# Side-chain changes in a minibinder against an ArsR/SmtB transcription factor

The target, an ArsR/SmtB family transcription factor from Limosilactobacillus ingluviei: MFAIKQSIDVIYKALGDNNRLKIIELLVAGERCVCELQPVVDCAPSTLSHHLKILEQVGVISSQKRGKWRYYHLCPTFVTEFLQANLALFLPKSEQANDGRGKPHGCTTKLSCC

The starting 71-residue minibinder: GPSIIEKAIKSFEIHARLQGLDPEEQVKRLRKAKTLEELIEKLQYIYKNEKDYSKPTKLFILFLIALLKNQ

Predicted structure:
């Protein structure tokens, strides 16, 4: 679910907005509902909803309902994939793709990356 | 293999080089961290106080902090 769905350029554009960056900063500290985000993110409620929708569509955040409230969190797999994508050009292939145990899993796209 | 602290510092060193920053200048203070909590504090400090970081670098630091907090 949390694989990077977009090119890196699209991701940086989605994260280049100051309000969306503020949302991400808040979610680094833990999951939040809209009631916890709204007082800190300086924008109208409908604008906040729009920002959350953009971040969720790109795969940076996800949400779940708990009772009557919807909580948002950073997607851990997105975080690791983002960092790995930024480093992949310089990491030795034997640690990631060239591990013999991972080559048969190359036919199973996501497992081969492990 | 390398500890999570060593991996995190190496990853930022590589990122700094890709971004045209002096990688040794960027990581020398991070190498003084003895615990994961110290490293997180140092990363938070540079995130907050370094005015010249590009948005890609700020995002890299922010997501590195997020990764480390989930360890």
């Amino acid at each position: 679910m949390f694989a990077i769905k977009q090119s890196i350029d699209v991701i940086y554009k989605a994260l280049g907005d100051n309000n969306r960056l503020k949302i991400i900063e808040l979610l680094v500290a833990g999951e939040r509902c809209v009631c916890e985000l709204q007082p800190v993110v300086d924008c109208a409620p409908s604008t906040l909803s729009h920002h959350l929708k953009i971040l969720e569509q790109v795969g940076v955040i996800s949400s779940q309902k708990r009772g009557k409230w919807r909580y948002y969190h950073l997607c851990p797999t997105f975080v690791t994939e983002f960092l790995q994508a930024n480093l992949a050009l310089f990491l030795p292939k034997s640690e990631q793709a060239n591990d013999g145990r991972g080559k048969p899993h190359g036919c199973t796209t996501k497992l081969s990356c492990c | 293999g390398p500890s999570i602290i060593e991996k995190a510092i190496k990853s930022f060193e590589i990122h700094a080089r890709l971004q045209g920053l002096d990688p040794e200048e960027q990581v020398k203070r991070l190498r003084k961290a003895k615990t994961l909590e110290e490293l997180i504090e140092k990363l938070q400090y540079i995130y907050k106080n370094e005015k010249d970081y590009s948005k890609p670098t700020k995002l890299f630091i922010l997501f590195l902090i997020a990764l480390l907090k989930n360890q």

The site is largely helical and hydrophobic. It spans target residues Y12 to A29 and P76 to E95, together with V60 and L74. The binder meets it mainly through helix 4, with further contacts from helices 1 and 3. All structures and binding effects described here come from computation, not experiment. Each variant is built on, and compared with, the best design so far, called the template.

## 1. K55→I

Binder K55, in helix 4, hydrogen-bonds to the backbone of target G16. With isoleucine here, predicted binding is improved, and the variant becomes the template. I55 only grazes target L21, so the contacts do not readily explain the gain.

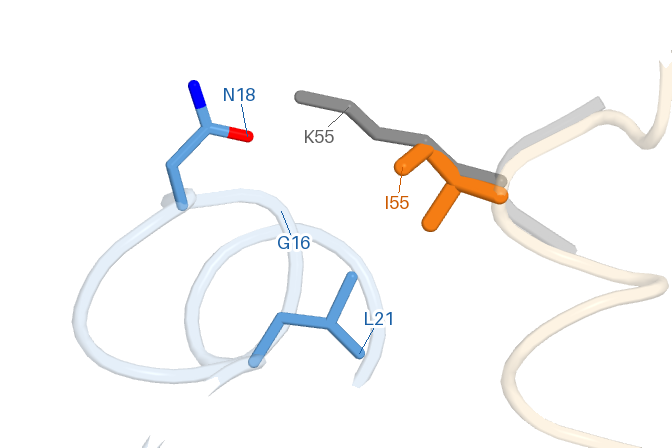
K55→I beside target G16, N18 and L21, with the old side chain gray, the new one orange and target residues blue. Only one of the repeated predictions is pictured each time, with dashes for its possible hydrogen bonds; the description keeps to bonds found in a majority of the models.

## 2. F63→L

Binder F63, in helix 4, sits among target L15, I24, F78, V79, F82 and L83. Leucine is predicted to weaken binding greatly, and F63 stays. L63 reaches only F78, V79 and F82, which suggests that it is too small to fill this hydrophobic pocket.

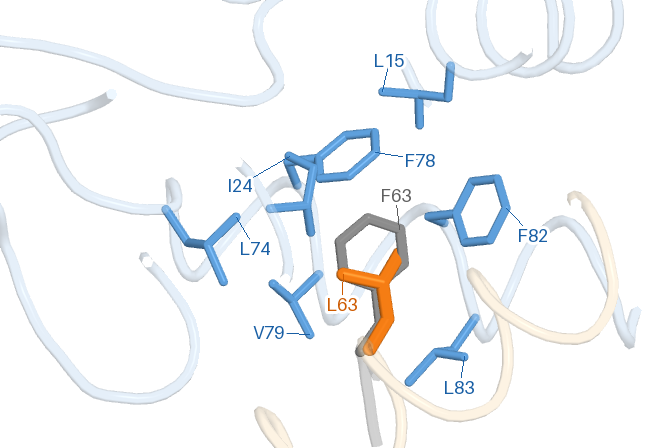
F63→L with target L15, I24, L74, F78, V79, F82 and L83.

## 3. L59→T

Binder L59, one turn earlier in helix 4, lies against target Y12, L15 and L21. The modelled interface improves with threonine, which is carried forward. T59 touches L15 and hydrogen-bonds to its backbone, while binder I55 gains contact with target D17 and N18. The smaller side chain may let this end of the helix settle closer.

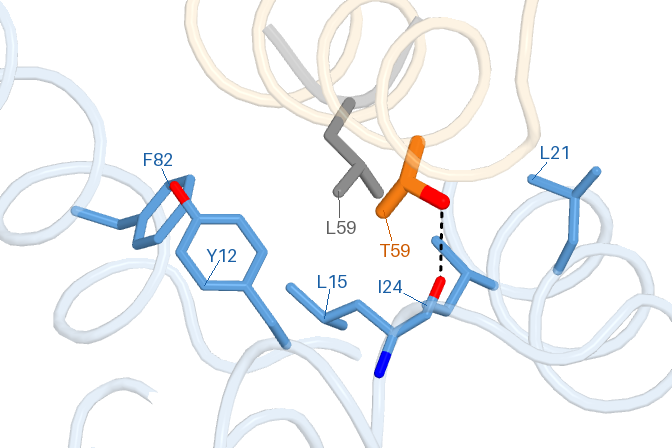
L59→T with target Y12, L15, L21, I24 and F82.

## 4. F63→Y

Tyrosine adds a hydroxyl to the binder ring enclosed by target L15, I24, V60, F78, V79, F82 and L83. Predicted binding is sharply reduced, and the template is kept. No reliable bound arrangement emerges. The pocket probably lacks room or a polar partner for the hydroxyl.

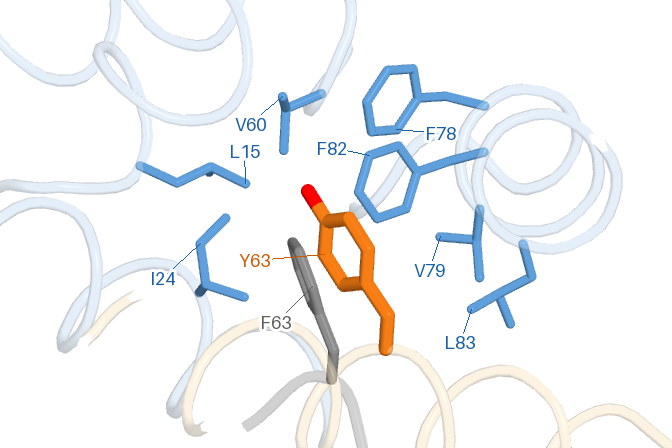
F63→Y with target L15, I24, V60, F78, V79, F82 and L83.

## 5. L18→A and T59→L

Binder L18, in helix 1, rests on target F90, and binder T59 bonds to the backbone of target L15. The double mutation is inferior by the score and is dropped. A18 makes no lasting contact. L59 regains target Y12 and L21 but cannot form the hydrogen bond, and binder I55 loses target D17 and N18. This variant alone cannot separate the two effects.

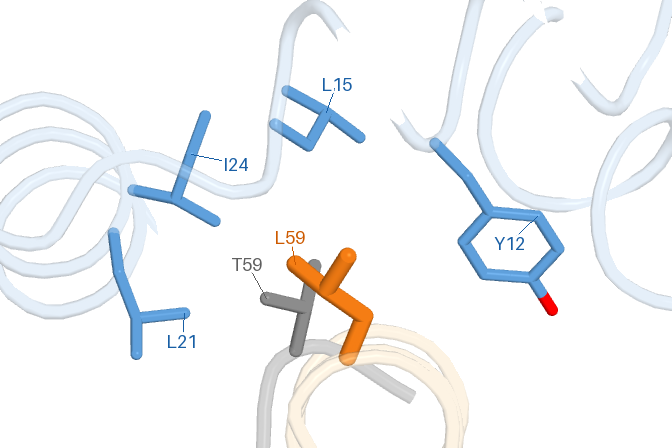
T59→L with target Y12, L15, L21 and I24.

## 6. F63→K

Lysine puts a flexible, charged chain in place of the binder ring that fills the pocket between target L15 and L83. The mutation is expected to reduce affinity severely and is discarded. The complex cannot be modelled with confidence, plausibly because burying a charge among nonpolar residues is costly.

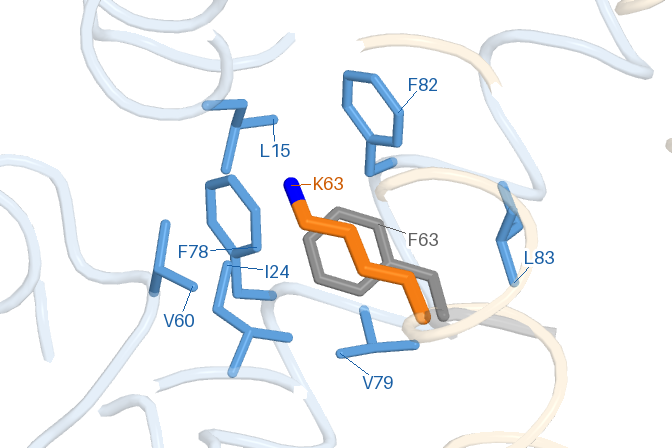
F63→K, laid onto the earlier design's pose, with target L15, I24, V60, F78, V79, F82 and L83.

## 7. I55→M

Binder I55 now covers target G16, D17, N18 and L21. With methionine the modelled interface deteriorates markedly, so isoleucine remains. M55 touches the same residues, but binder T59 loses its hydrogen bond and binder L64 leaves target L83. The longer, unbranched chain may disturb how helix 4 sits.

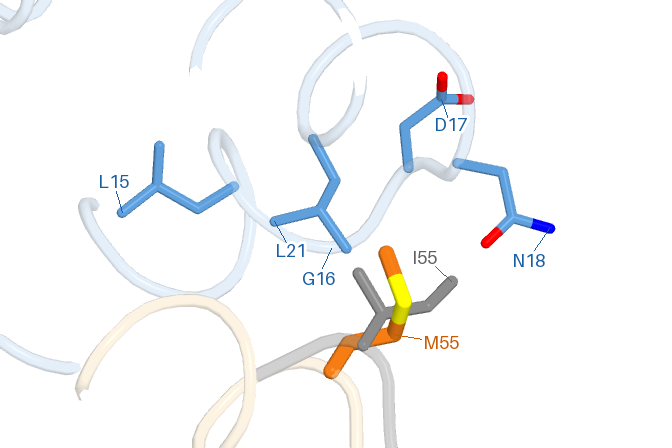
I55→M with target L15, G16, D17, N18 and L21.

## 8. L18→A

Binder L18, which contacts target F90, is shortened on its own. This mutation is predicted to strengthen binding and joins the template. A18 has no persistent target contact, so the cause is unclear, though relief of crowding is possible. The result points to T59→L as the harmful change in variant 5.

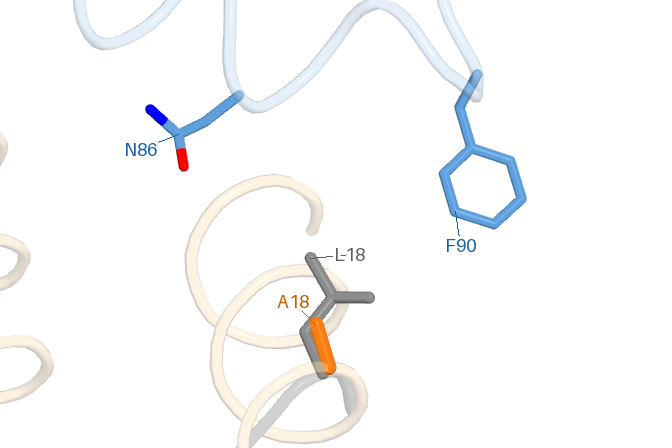
L18→A with target N86 and F90.

## 9. L67→F

Binder L67, late in helix 4, leans on target L83. Phenylalanine leaves predicted binding essentially unchanged and is not adopted. F67 also meets L83. Binder K69 gains target V28 while binder F63 loses L83, so the extra bulk seems merely to redistribute contacts.

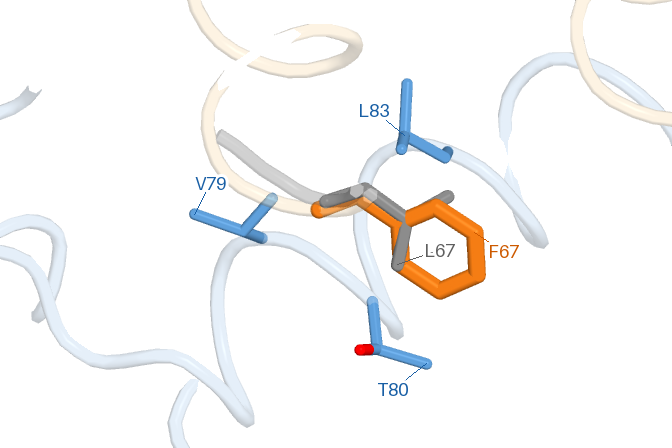
L67→F with target V79, T80 and L83.

## 10. I55→T

In the current template, binder I55 lies against target G16, D17 and N18. The threonine variant is about level by the score, and I55 is retained. T55 touches G16, D17 and L21 and hydrogen-bonds to N18. Threonine and isoleucine both branch at the β-carbon, unlike lysine and methionine, so compact shape may matter more here than polarity.

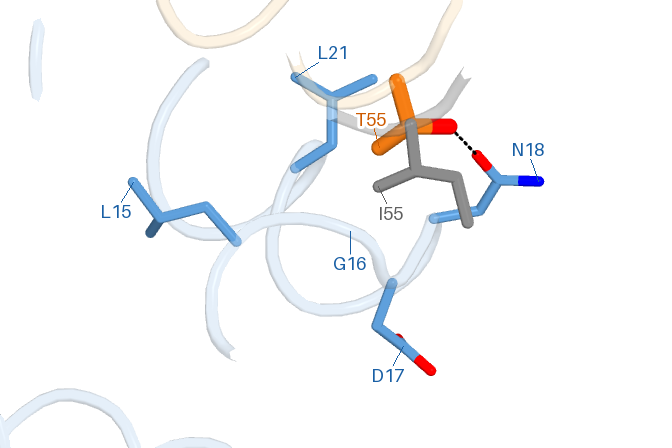
I55→T with target L15, G16, D17, N18 and L21.

## 11. L62→E

Binder L62, in helix 4, contacts target I24 and E25. Glutamate is predicted to weaken binding substantially and is rejected. No dependable pose is found. A likely reason is that the mutation removes hydrophobic cover from I24 and brings a negative charge close to E25.

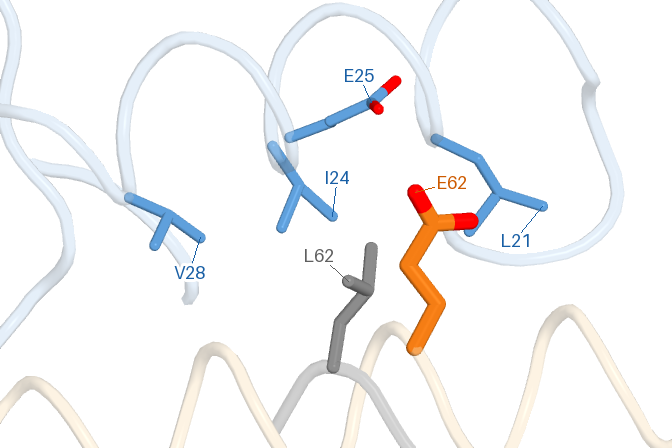
L62→E with target L21, I24, E25 and V28.

## 12. L62→N

Asparagine replaces the same binder leucine, next to target I24 and E25, with a neutral polar group. Predicted binding is reduced, though less than with glutamate, and L62 stays. N62 touches target I24 and V28 but not E25. Together, the two variants suggest that this position prefers a nonpolar side chain and that negative charge adds to the penalty.

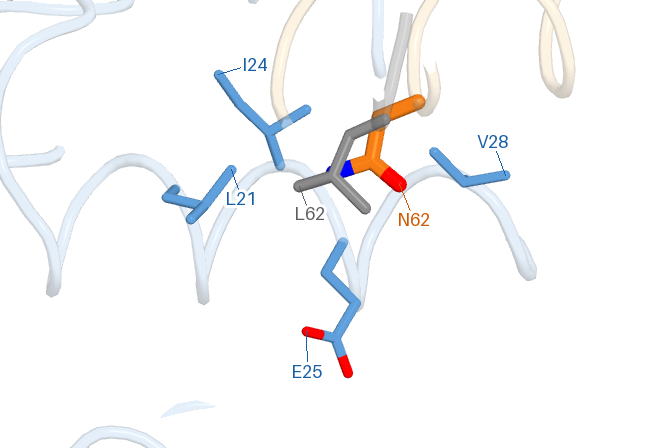
L62→N with target L21, I24, E25 and V28.

## 13. I14→L

Binder I14, in helix 1, rests against target L87 and F90. Leucine makes little difference to expected affinity, and the template stands. L14 keeps L87 but loses F90, so the latter contact appears dispensable at this position.

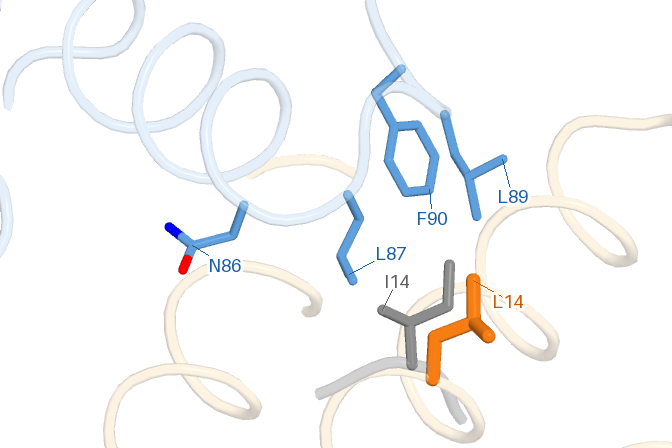
I14→L with target N86, L87, L89 and F90.

## 14. I14→F

An aromatic ring replaces binder I14 at the target L87 and F90 patch. The modelled interface is neither better nor worse, and the mutation is not kept. F14 contacts target L89 instead. This edge of the site seems to accept several hydrophobic shapes without rewarding size.

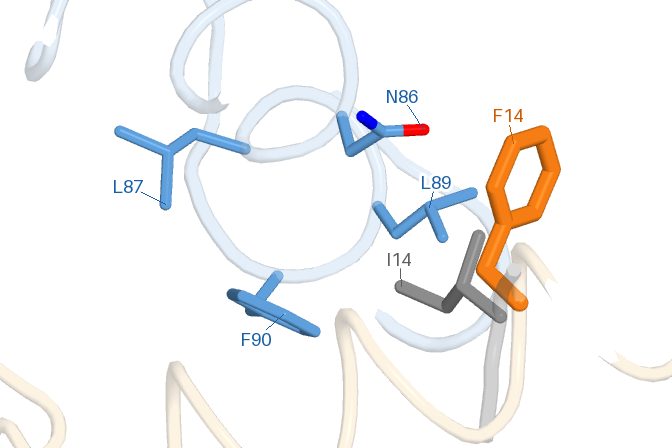
I14→F with target N86, L87, L89 and F90.

## 15. K7→Q and I14→V

Both binder positions lie in helix 1, where K7 has no stable target contact and I14 touches target L87 and F90. The pair is expected to enhance affinity, and both mutations enter the template. Q7 also stays clear of the target. V14 contacts L87, F90 and L91, and binder A18 now reaches F90. Valine may allow a closer approach, but neither mutation is tested alone, so the gain belongs to the pair.

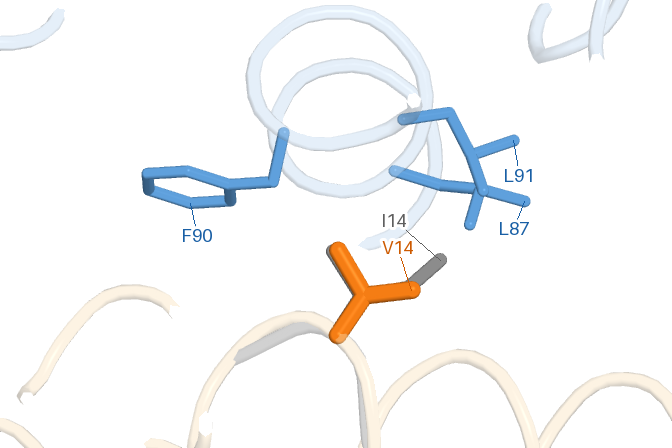
I14→V, with the old binder laid onto the new pose, beside target L87, F90 and L91.

## 16. Y47→R

Binder Y47, in helix 3, lies against target E25 and hydrogen-bonds to it. Predicted binding is about the same with arginine, so Y47 remains. R47 keeps the contact and forms a salt bridge with E25, apparently trading one polar interaction for another of similar value.

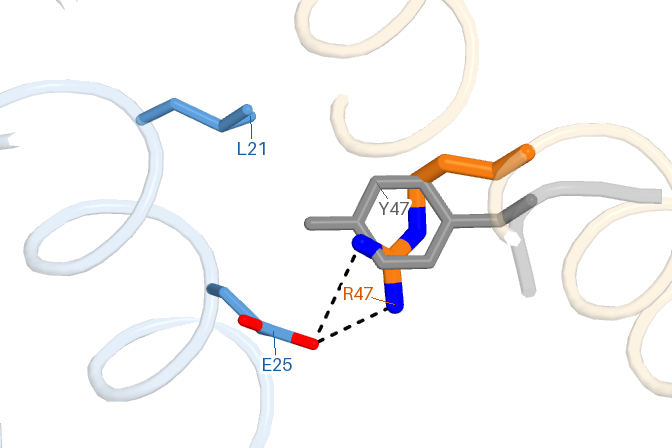
Y47→R with target L21 and E25.

## The final design and what the target favors

The best design overall is variant 15: GPSIIEQAIKSFEVHARAQGLDPEEQVKRLRKAKTLEELIEKLQYIYKNEKDYSIPTKTFILFLIALLKNQ

It carries K7→Q, I14→V, L18→A, K55→I and L59→T. Its interface is modelled with confidence, and its predicted binding is far better than that of the starting design. The model also shows a salt bridge from binder K10 to target E95, and binder H15 against target Y12.

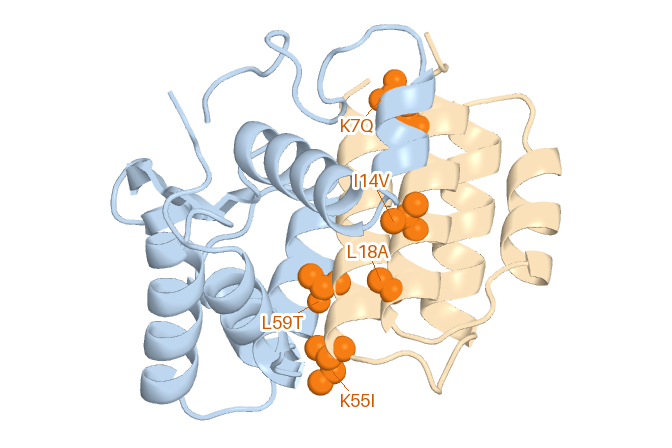
The final complex, with the target pale blue, the binder pale orange and side chains that differ from the start as orange spheres.

The predictions favor an interface anchored by binder helix 4. Phenylalanine at 63 fills the pocket formed by target L15, I24, V60, F78, V79, F82 and L83, where leucine, tyrosine and lysine all fare much worse. Binder position 62 favors leucine against target I24, E25 and V28, and polar replacements, especially an acidic one, are best avoided.

Near target L15 to N18, the models prefer compact, β-branched binder residues: isoleucine or threonine at 55 rather than lysine or methionine, and threonine rather than leucine at 59. The hydrogen bond from T59 is not evident in the final model, so its size may matter as much as its hydroxyl.

Binder helix 1 does best with small hydrophobic residues facing target L87, F90 and L91: alanine at 18, and valine at 14 in combination with Q7. Tyrosine and arginine at binder position 47 serve about equally as partners for target E25, and extra bulk at binder position 14 or 67 brings no predicted benefit.